# Mutating a nanobody against a Flavobacterium DUF2007 protein

Our target is a DUF2007 domain-containing protein from Flavobacterium: MGLMKVFSGDEILAIALKTKLEEAGIETLMRNNNQSAIVLGTGGSIAVEIFIDESKYGKADPIITDFKMNL

Our starting nanobody, numbered sequentially along its chain: QVQLQESGGGLVQAGGSLRLSCAASGYISSIDAMGWYRQAPGKEREFVAAIFRRGRTYYADSVKGRFTISRDNAKNTVYLQMNSLKPEDTAVYYCAALDIYSIGMRYWGQGTQVTVSS

Co-folded model of the target and the binder:
């Protein structure tokens, strides 16, 4: 019903988080944010966003927190 | 800064194997994950595989079971073992390195061509 964004960052991180959420039975939607950084001593990256059903946030939150702490 | 150099690309028959290498140099202590992307003509660059500092690996569904990513820490080199190659695996393969915690950057290699003939 309602979608909420729970992650925005590098695609490699997003894929890892998506895998963990789906292993817990939480469906995810990944979206590419079509932005590029201008490269002048910084790396370009496209932020990948992950959305979930907001009714699943209580289950998802500890998983996301643990993911960020155990990379 | 981090520099990435790929090698191991080439022409191979369908069903064959290749091993790609990506050697990292420079400020390599900042790298939290390394991986591979590929880009076929007329298509967007797509994720293939990644390996994290702690050794966890992730794969795109299209290559799972056929490709294996690994790392040799002594050489600061990541490998992609590609088995059971198909013509649809034909692409330029790019090494990527990700600095999550230091300055938040992704680094790219220049790419190596893999061509799988039928």
């Amino acid at each position: 019903m309602g979608l909420m964004k729970v992650f925005s960052g590098d695609e490699i991180l997003a894929i890892a988080l998506k895998t963990k959420l789906e292993e817990a039975g939480i469906e995810t939607l990944m979206r590419n944010n079509n932005q590029s950084a201008i490269v002048l001593g910084t790396g370009g990256s496209i932020a990948v966003e992950i959305f979930i059903d907001e009714s699943k946030y209580g289950k998802a939150d500890p998983i996301i927190t643990d993911f960020k702490m155990n990379l | 800064q981090v520099q990435l150099q790929e090698s191991g690309g080439g022409l191979v028959q369908a069903g064959g194997s290749l091993r790609l290498s990506c050697a990292a140099s420079g400020y390599i202590s900042s790298i939290d994950a390394m991986g591979w992307y590929r880009q076929a003509p007329g298509k967007e660059r797509e994720f293939v595989a990644a390996i994290f500092r702690r050794g966890r690996t992730y794969y795109a569904d299209s290559v799972k079971g056929r490709f294996t990513i690994s790392r040799d820490n002594a050489k600061n080199t990541v490998y992609l073992q590609m088995n059971s190659l198909k013509p649809e695996d034909t692409a330029v393969y790019y090494c990527a390195a990700l600095d999550i915690y230091s300055i938040g950057m992704r680094y790219w290699g220049q790419g190596t061509q893999v061509t799988v003939s039928s």

Every structure and binding outcome here is predicted, and none is measured.

## 1. F52M and R56Y

Incorporating F52M and R56Y is predicted to leave affinity about the same. In CDR2, Phe52 lies against the target's Ile12, Leu13 and Ala16, while methionine keeps only Leu13. Tyr56 merely grazes the target's Lys20, but removes a positive charge beside it. That relief may offset the lost packing and the backbone hydrogen bonds that vanish elsewhere. The starting design remains our reference.

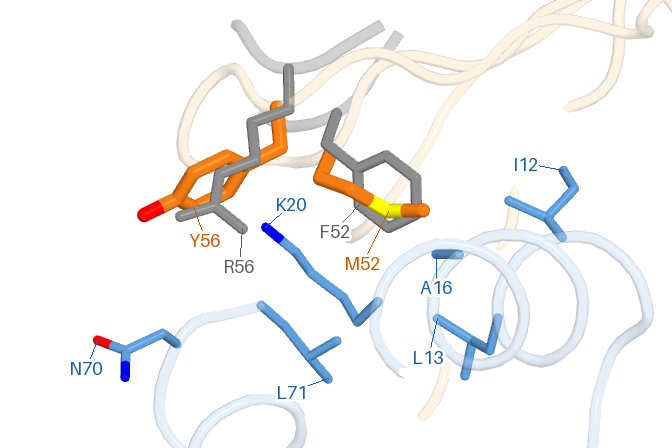
F52M and R56Y near the target's Ile12, Leu13, Ala16 and Lys20, with old side chains gray, new ones orange and target residues blue. Throughout, dashed lines are the polar contacts of just the one model drawn; a bond that most other predictions lack is treated as absent in the text.

## 2. L98M and Y101H

Next come L98M and Y101H, in CDR3, and predicted binding worsens sharply. In the reference, Leu98 rests on the target's Asp10 and Leu13, while Tyr101 touches its Leu71 and hydrogen-bonds to its Lys68 backbone. The mutant has no reliable placement, so we cannot tell which change matters.

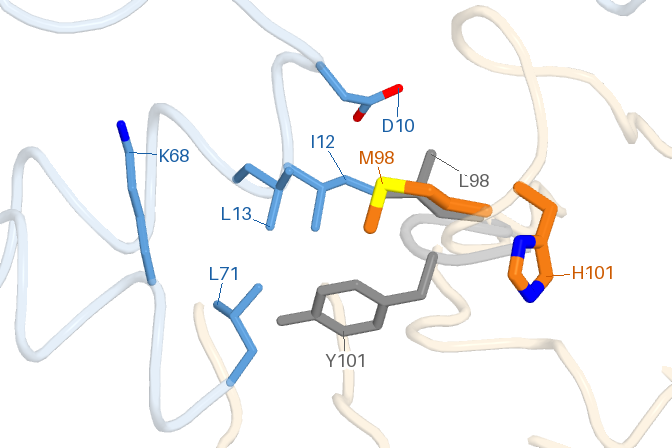
L98M and Y101H laid onto the reference pose, near the target's Asp10, Leu13, Lys68 and Leu71.

## 3. Y58W and R106Y

The Y58W, R106Y mutant, modelled with the target, seems a far weaker binder. Tyr58 in CDR2 normally covers the target's Ala16 and Thr19, and Arg106 in CDR3 forms a salt bridge with its Asp10. Tyrosine cannot supply that charge, and tryptophan may be too bulky. No convincing complex emerges.

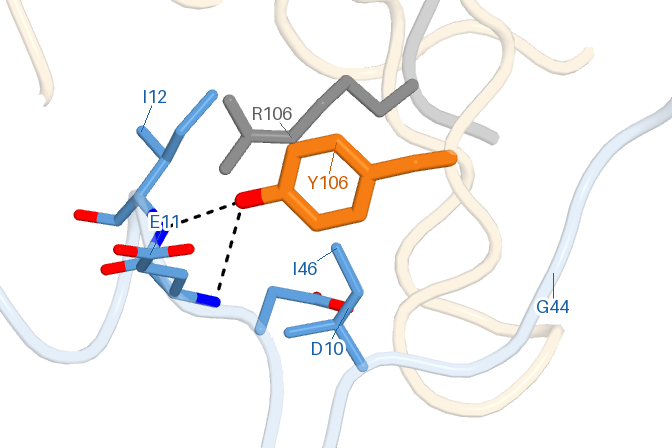
R106Y near the target's Asp10, Glu11 and Ile12.

## 4. I100V and G104N

For I100V with G104N, the prediction is improved binding. The shorter Val100 keeps the target's Leu71 but lets go of its Leu13, and position 104 has no steady partner before or after. Leu98 gains the target's Ile12, while Tyr101 disengages and Arg54 loses its backbone hydrogen bond. These contacts do not readily explain the gain. This mutant becomes the reference.

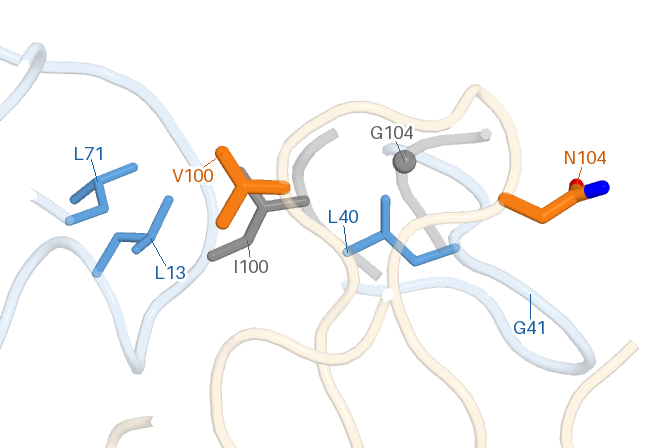
I100V and G104N with the target's Leu13, Leu40, Gly41 and Leu71.

## 5. L98R and R106K

I'd call L98R with R106K a heavy loser for predicted binding. The model cannot settle on a pose. Lysine preserves the charge facing the target's Asp10, but arginine at 98 puts a charge where leucine meets the target's greasy Ile12 and Leu13. That makes L98R my suspect, though it is not tested alone.

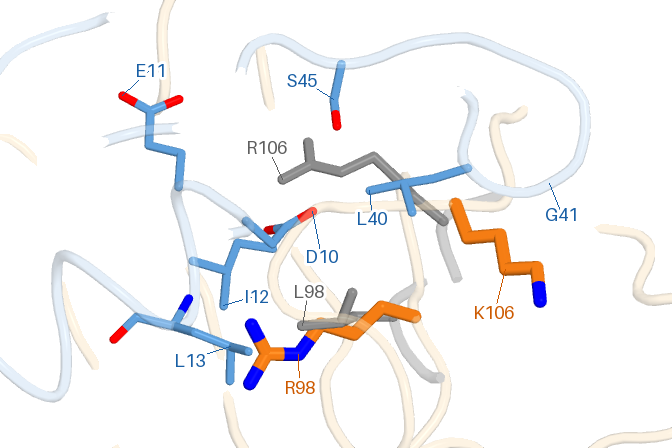
L98R and R106K laid onto the reference pose, near the target's Asp10, Ile12 and Leu13.

## 6. Y58W and N104T

Incorporating Y58W and N104T is expected to reduce affinity greatly, and leaves no dependable pose. Asn104 has no steady contact to lose, whereas Tyr58 sits on the target's helix at Ala16 and Thr19. Both mutants carrying Trp58 fare badly, which suggests the larger ring fits poorly.

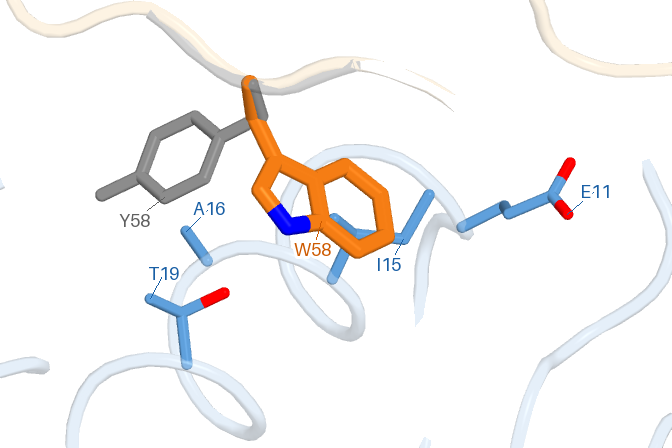
Y58W laid onto the reference pose, near the target's Ile15, Ala16 and Thr19.

## 7. R54I and V100F

With R54I and V100F, computed binding falls steeply. Arg54 in CDR2 only brushes the target's Asn70 and Leu71, and Val100 leans on that same leucine. Phenylalanine might crowd this end of the chain, or isoleucine might remove a useful polar group. Without a trustworthy pose, both remain guesses.

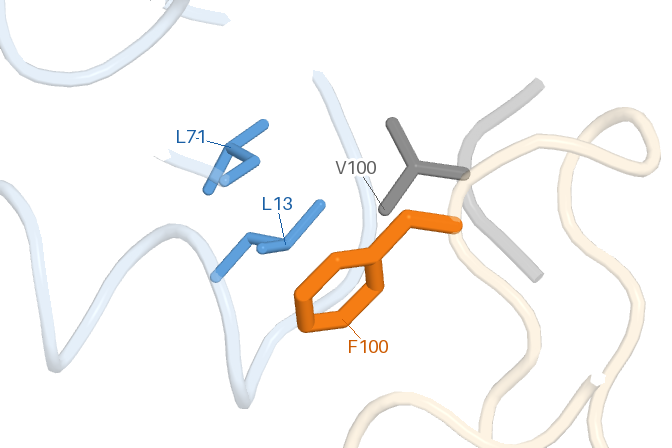
V100F beside the target's Leu13 and Leu71.

## 8. F52Y and Y58F

The F52Y, Y58F mutant looks much weaker in the model, with no secure placement. We add a hydroxyl to the ring on the target's Ile12, Leu13 and Ala16, and remove one from the ring on its Ala16 and Thr19. Evidently, keeping both positions aromatic is not enough.

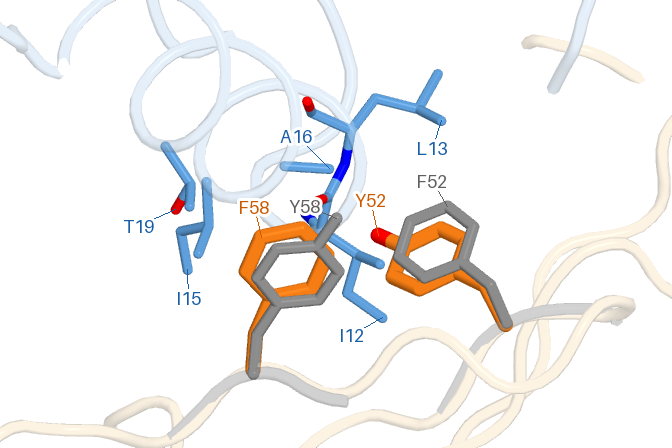
F52Y and Y58F laid onto the reference pose, near the target's Ile12, Leu13, Ala16 and Thr19.

## 9. Y101W and R106A

For Y101W with R106A, predicted binding is greatly weakened, and the pose is uncertain. Tyr101 has no steady contact in this reference. Arg106, however, pairs with the target's Asp10 and lies against its Ile12. Alanine has neither the charge nor the reach, so it is the likelier cause.

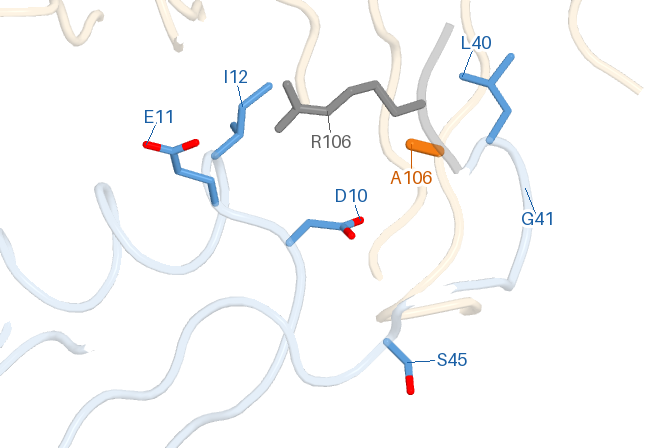
R106A near the target's Asp10, Glu11 and Ile12.

## 10. N104S and R106N

I'd expect N104S with R106N to bind far more weakly. Again, no credible pose appears. Position 104 has no steady partner in the reference, and asparagine at 106, though polar, is short and neutral. Every uncharged replacement for Arg106 accompanies a large drop, pointing to the salt bridge with the target's Asp10.

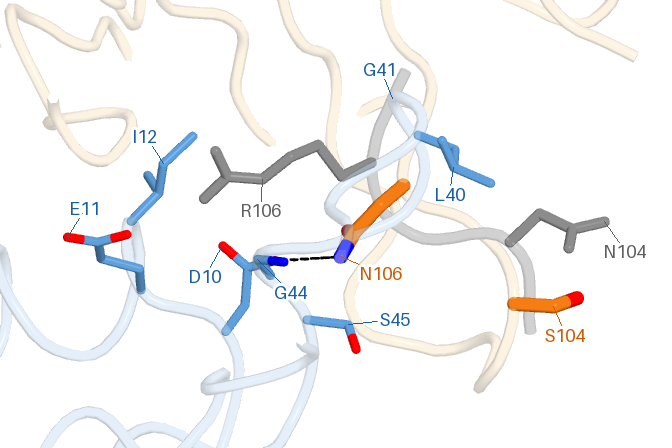
N104S and R106N near the target's Asp10, Glu11, Ile12 and Ser45.

## 11. D32T and R106K

Incorporating D32T and R106K is predicted to boost affinity greatly. In CDR1, Asp32 has no steady contact, but threonine nestles against the target's Leu71, plausibly helped by its methyl group and lack of charge. Lys106 gives up the target's Ile12, yet keeps the salt bridge to its Asp10 and packs against that residue too. Arg54 also gains a hydrogen bond to the target's Asn70 backbone.

We cannot divide the credit, but lysine is tolerated here, which strengthens the case against L98R. This is our new reference.

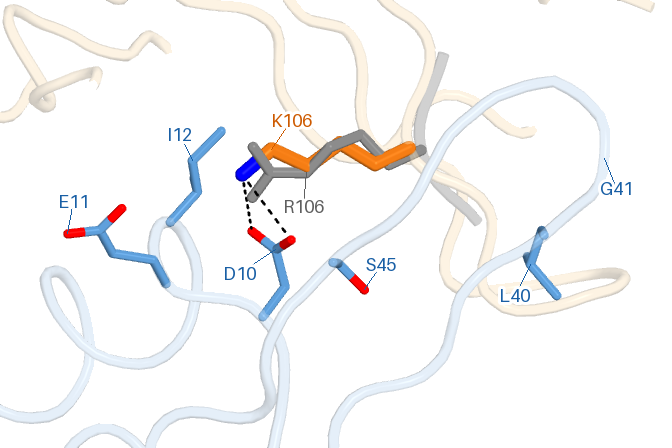
R106K near the target's Asp10, Glu11 and Ile12.

## 12. A50L and Y58K

Now take A50L and Y58K: modelled binding worsens severely, with no reliable pose. Ala50 in CDR2 just skims the target's Ile12, and there may be no room for leucine. Lysine at 58 replaces a flat ring on the target's Ala16 and Thr19 with a flexible, charged chain. Either could be responsible.

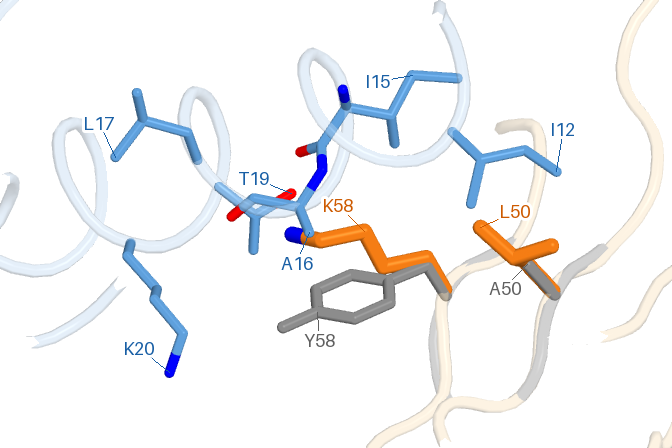
A50L and Y58K laid onto the reference pose, near the target's Ile12, Ala16, Thr19 and Lys20.

## 13. F52Y and Y107F

The F52Y, Y107F mutant appears, by prediction, a far weaker binder. Position 107 in CDR3 has no steady contact either way. Tyr52 keeps the target's Ile12, Leu13 and Ala16 and adds a hydrogen bond to the Ile12 backbone, but loses Leu71. The pose shifts, and Thr32 and Arg54 lose their hold on the target's last residues. Accommodating the hydroxyl may cost more than its hydrogen bond repays.

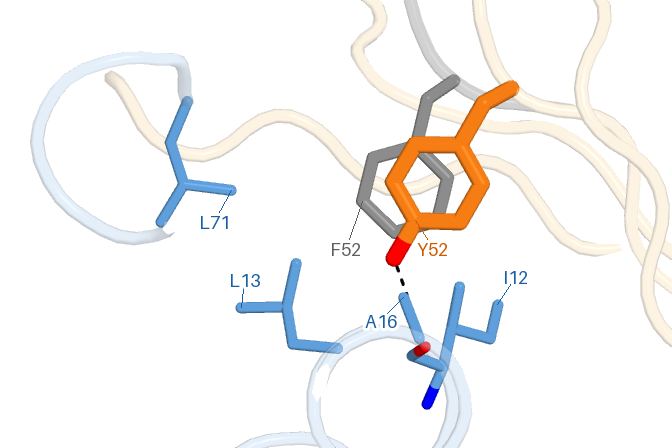
F52Y with the target's Ile12, Leu13, Ala16 and Leu71.

## 14. R56E and Y101A

For R56E with Y101A, predicted binding improves. Arg56 forms a salt bridge with the target's Glu23, but sits close to its like-charged Lys20. Glutamate gives up the former and pairs with Lys20 instead. Position 101 has no steady contact before or after, so the charge reversal is the likelier explanation, though it is not isolated. We carry both mutations forward.

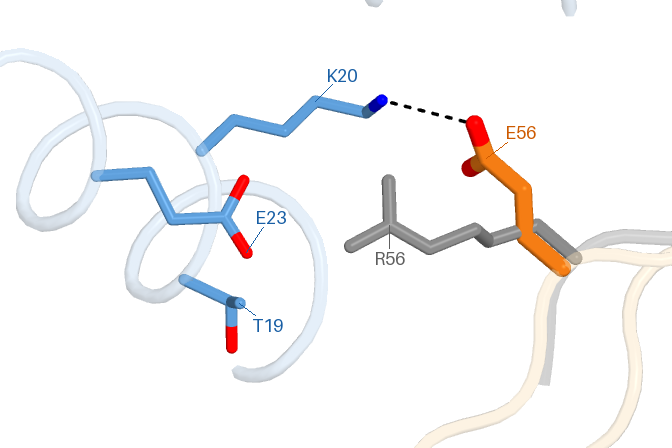
R56E near the target's Thr19, Lys20 and Glu23.

## 15. R54T and L98Y

I'd call R54T with L98Y a major setback for predicted binding. Arg54 now hydrogen-bonds to and rests on the target's Asn70, which the shorter threonine hardly reaches. Tyr98 still meets the target's Asp10 and Leu13, but Phe52 loses its Leu71. A looser grip on the target's C-terminal end may explain the drop, and either mutation could contribute.

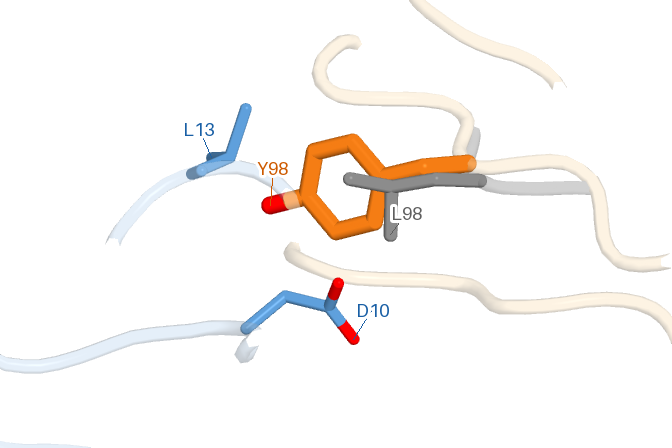
L98Y beside the target's Asp10 and Leu13.

## 16. A33T and F52Y

Incorporating A33T and F52Y is expected to reduce affinity sharply, and gives no convincing pose. Ala33 in CDR1 lightly touches the target's Ile12, where branched threonine may crowd. Tyr52 again brings a hydroxyl to the hydrophobic patch around that residue. It fares badly alongside every partner mutation, so it is the main suspect.

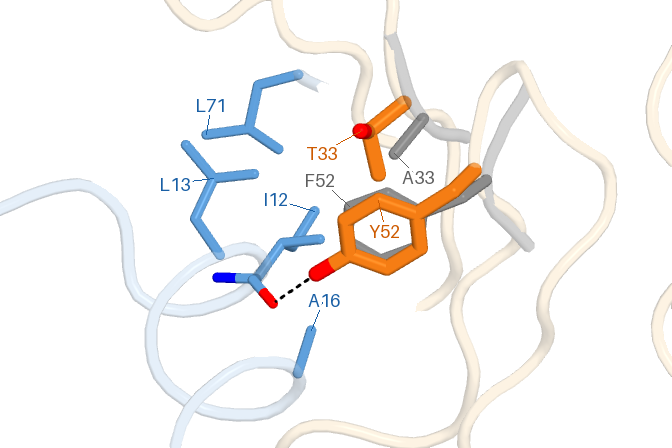
A33T and F52Y near the target's Ile12, Leu13, Ala16 and Leu71.

## What this target wants

The best design is mutant 14, carrying D32T, R56E, I100V, Y101A, G104N and R106K: QVQLQESGGGLVQAGGSLRLSCAASGYISSITAMGWYRQAPGKEREFVAAIFRRGETYYADSVKGRFTISRDNAKNTVYLQMNSLKPEDTAVYYCAALDVASINMKYWGQGTQVTVSS

It has a confidently modelled interface and is predicted to bind far better than the start.

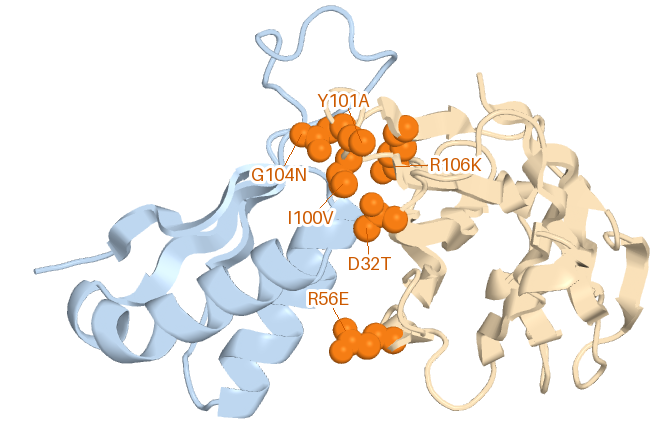
The final complex, with the target pale blue, the binder pale orange and side chains that differ from the start as orange spheres.

The predictions favor hydrophobic cover for the target's helix from Ile12 to Thr19. The binder supplies Phe52, Tyr58, Leu98, Val100 and a small Ala50, together with framework Phe47 and Tyr37. These framework residues are never varied, and Tyr37 also hydrogen-bonds to the target's Glu11.

Around that core, the models favor complementary charges: lysine or arginine at binder position 106 for the target's Asp10, and glutamate at 56 for its Lys20. At the target's C-terminus, they favor a small, neutral Thr32 against Leu71 and a long, polar Arg54 reaching Asn70.

They disfavor mutants with an uncharged residue at 106, tyrosine at 52, replacements for Arg54, Tyr58 or Leu98, or added bulk at 33, 50 or 100. Because the mutations always come in pairs, these preferences are inferences, firmest where the same pattern recurs with different partners.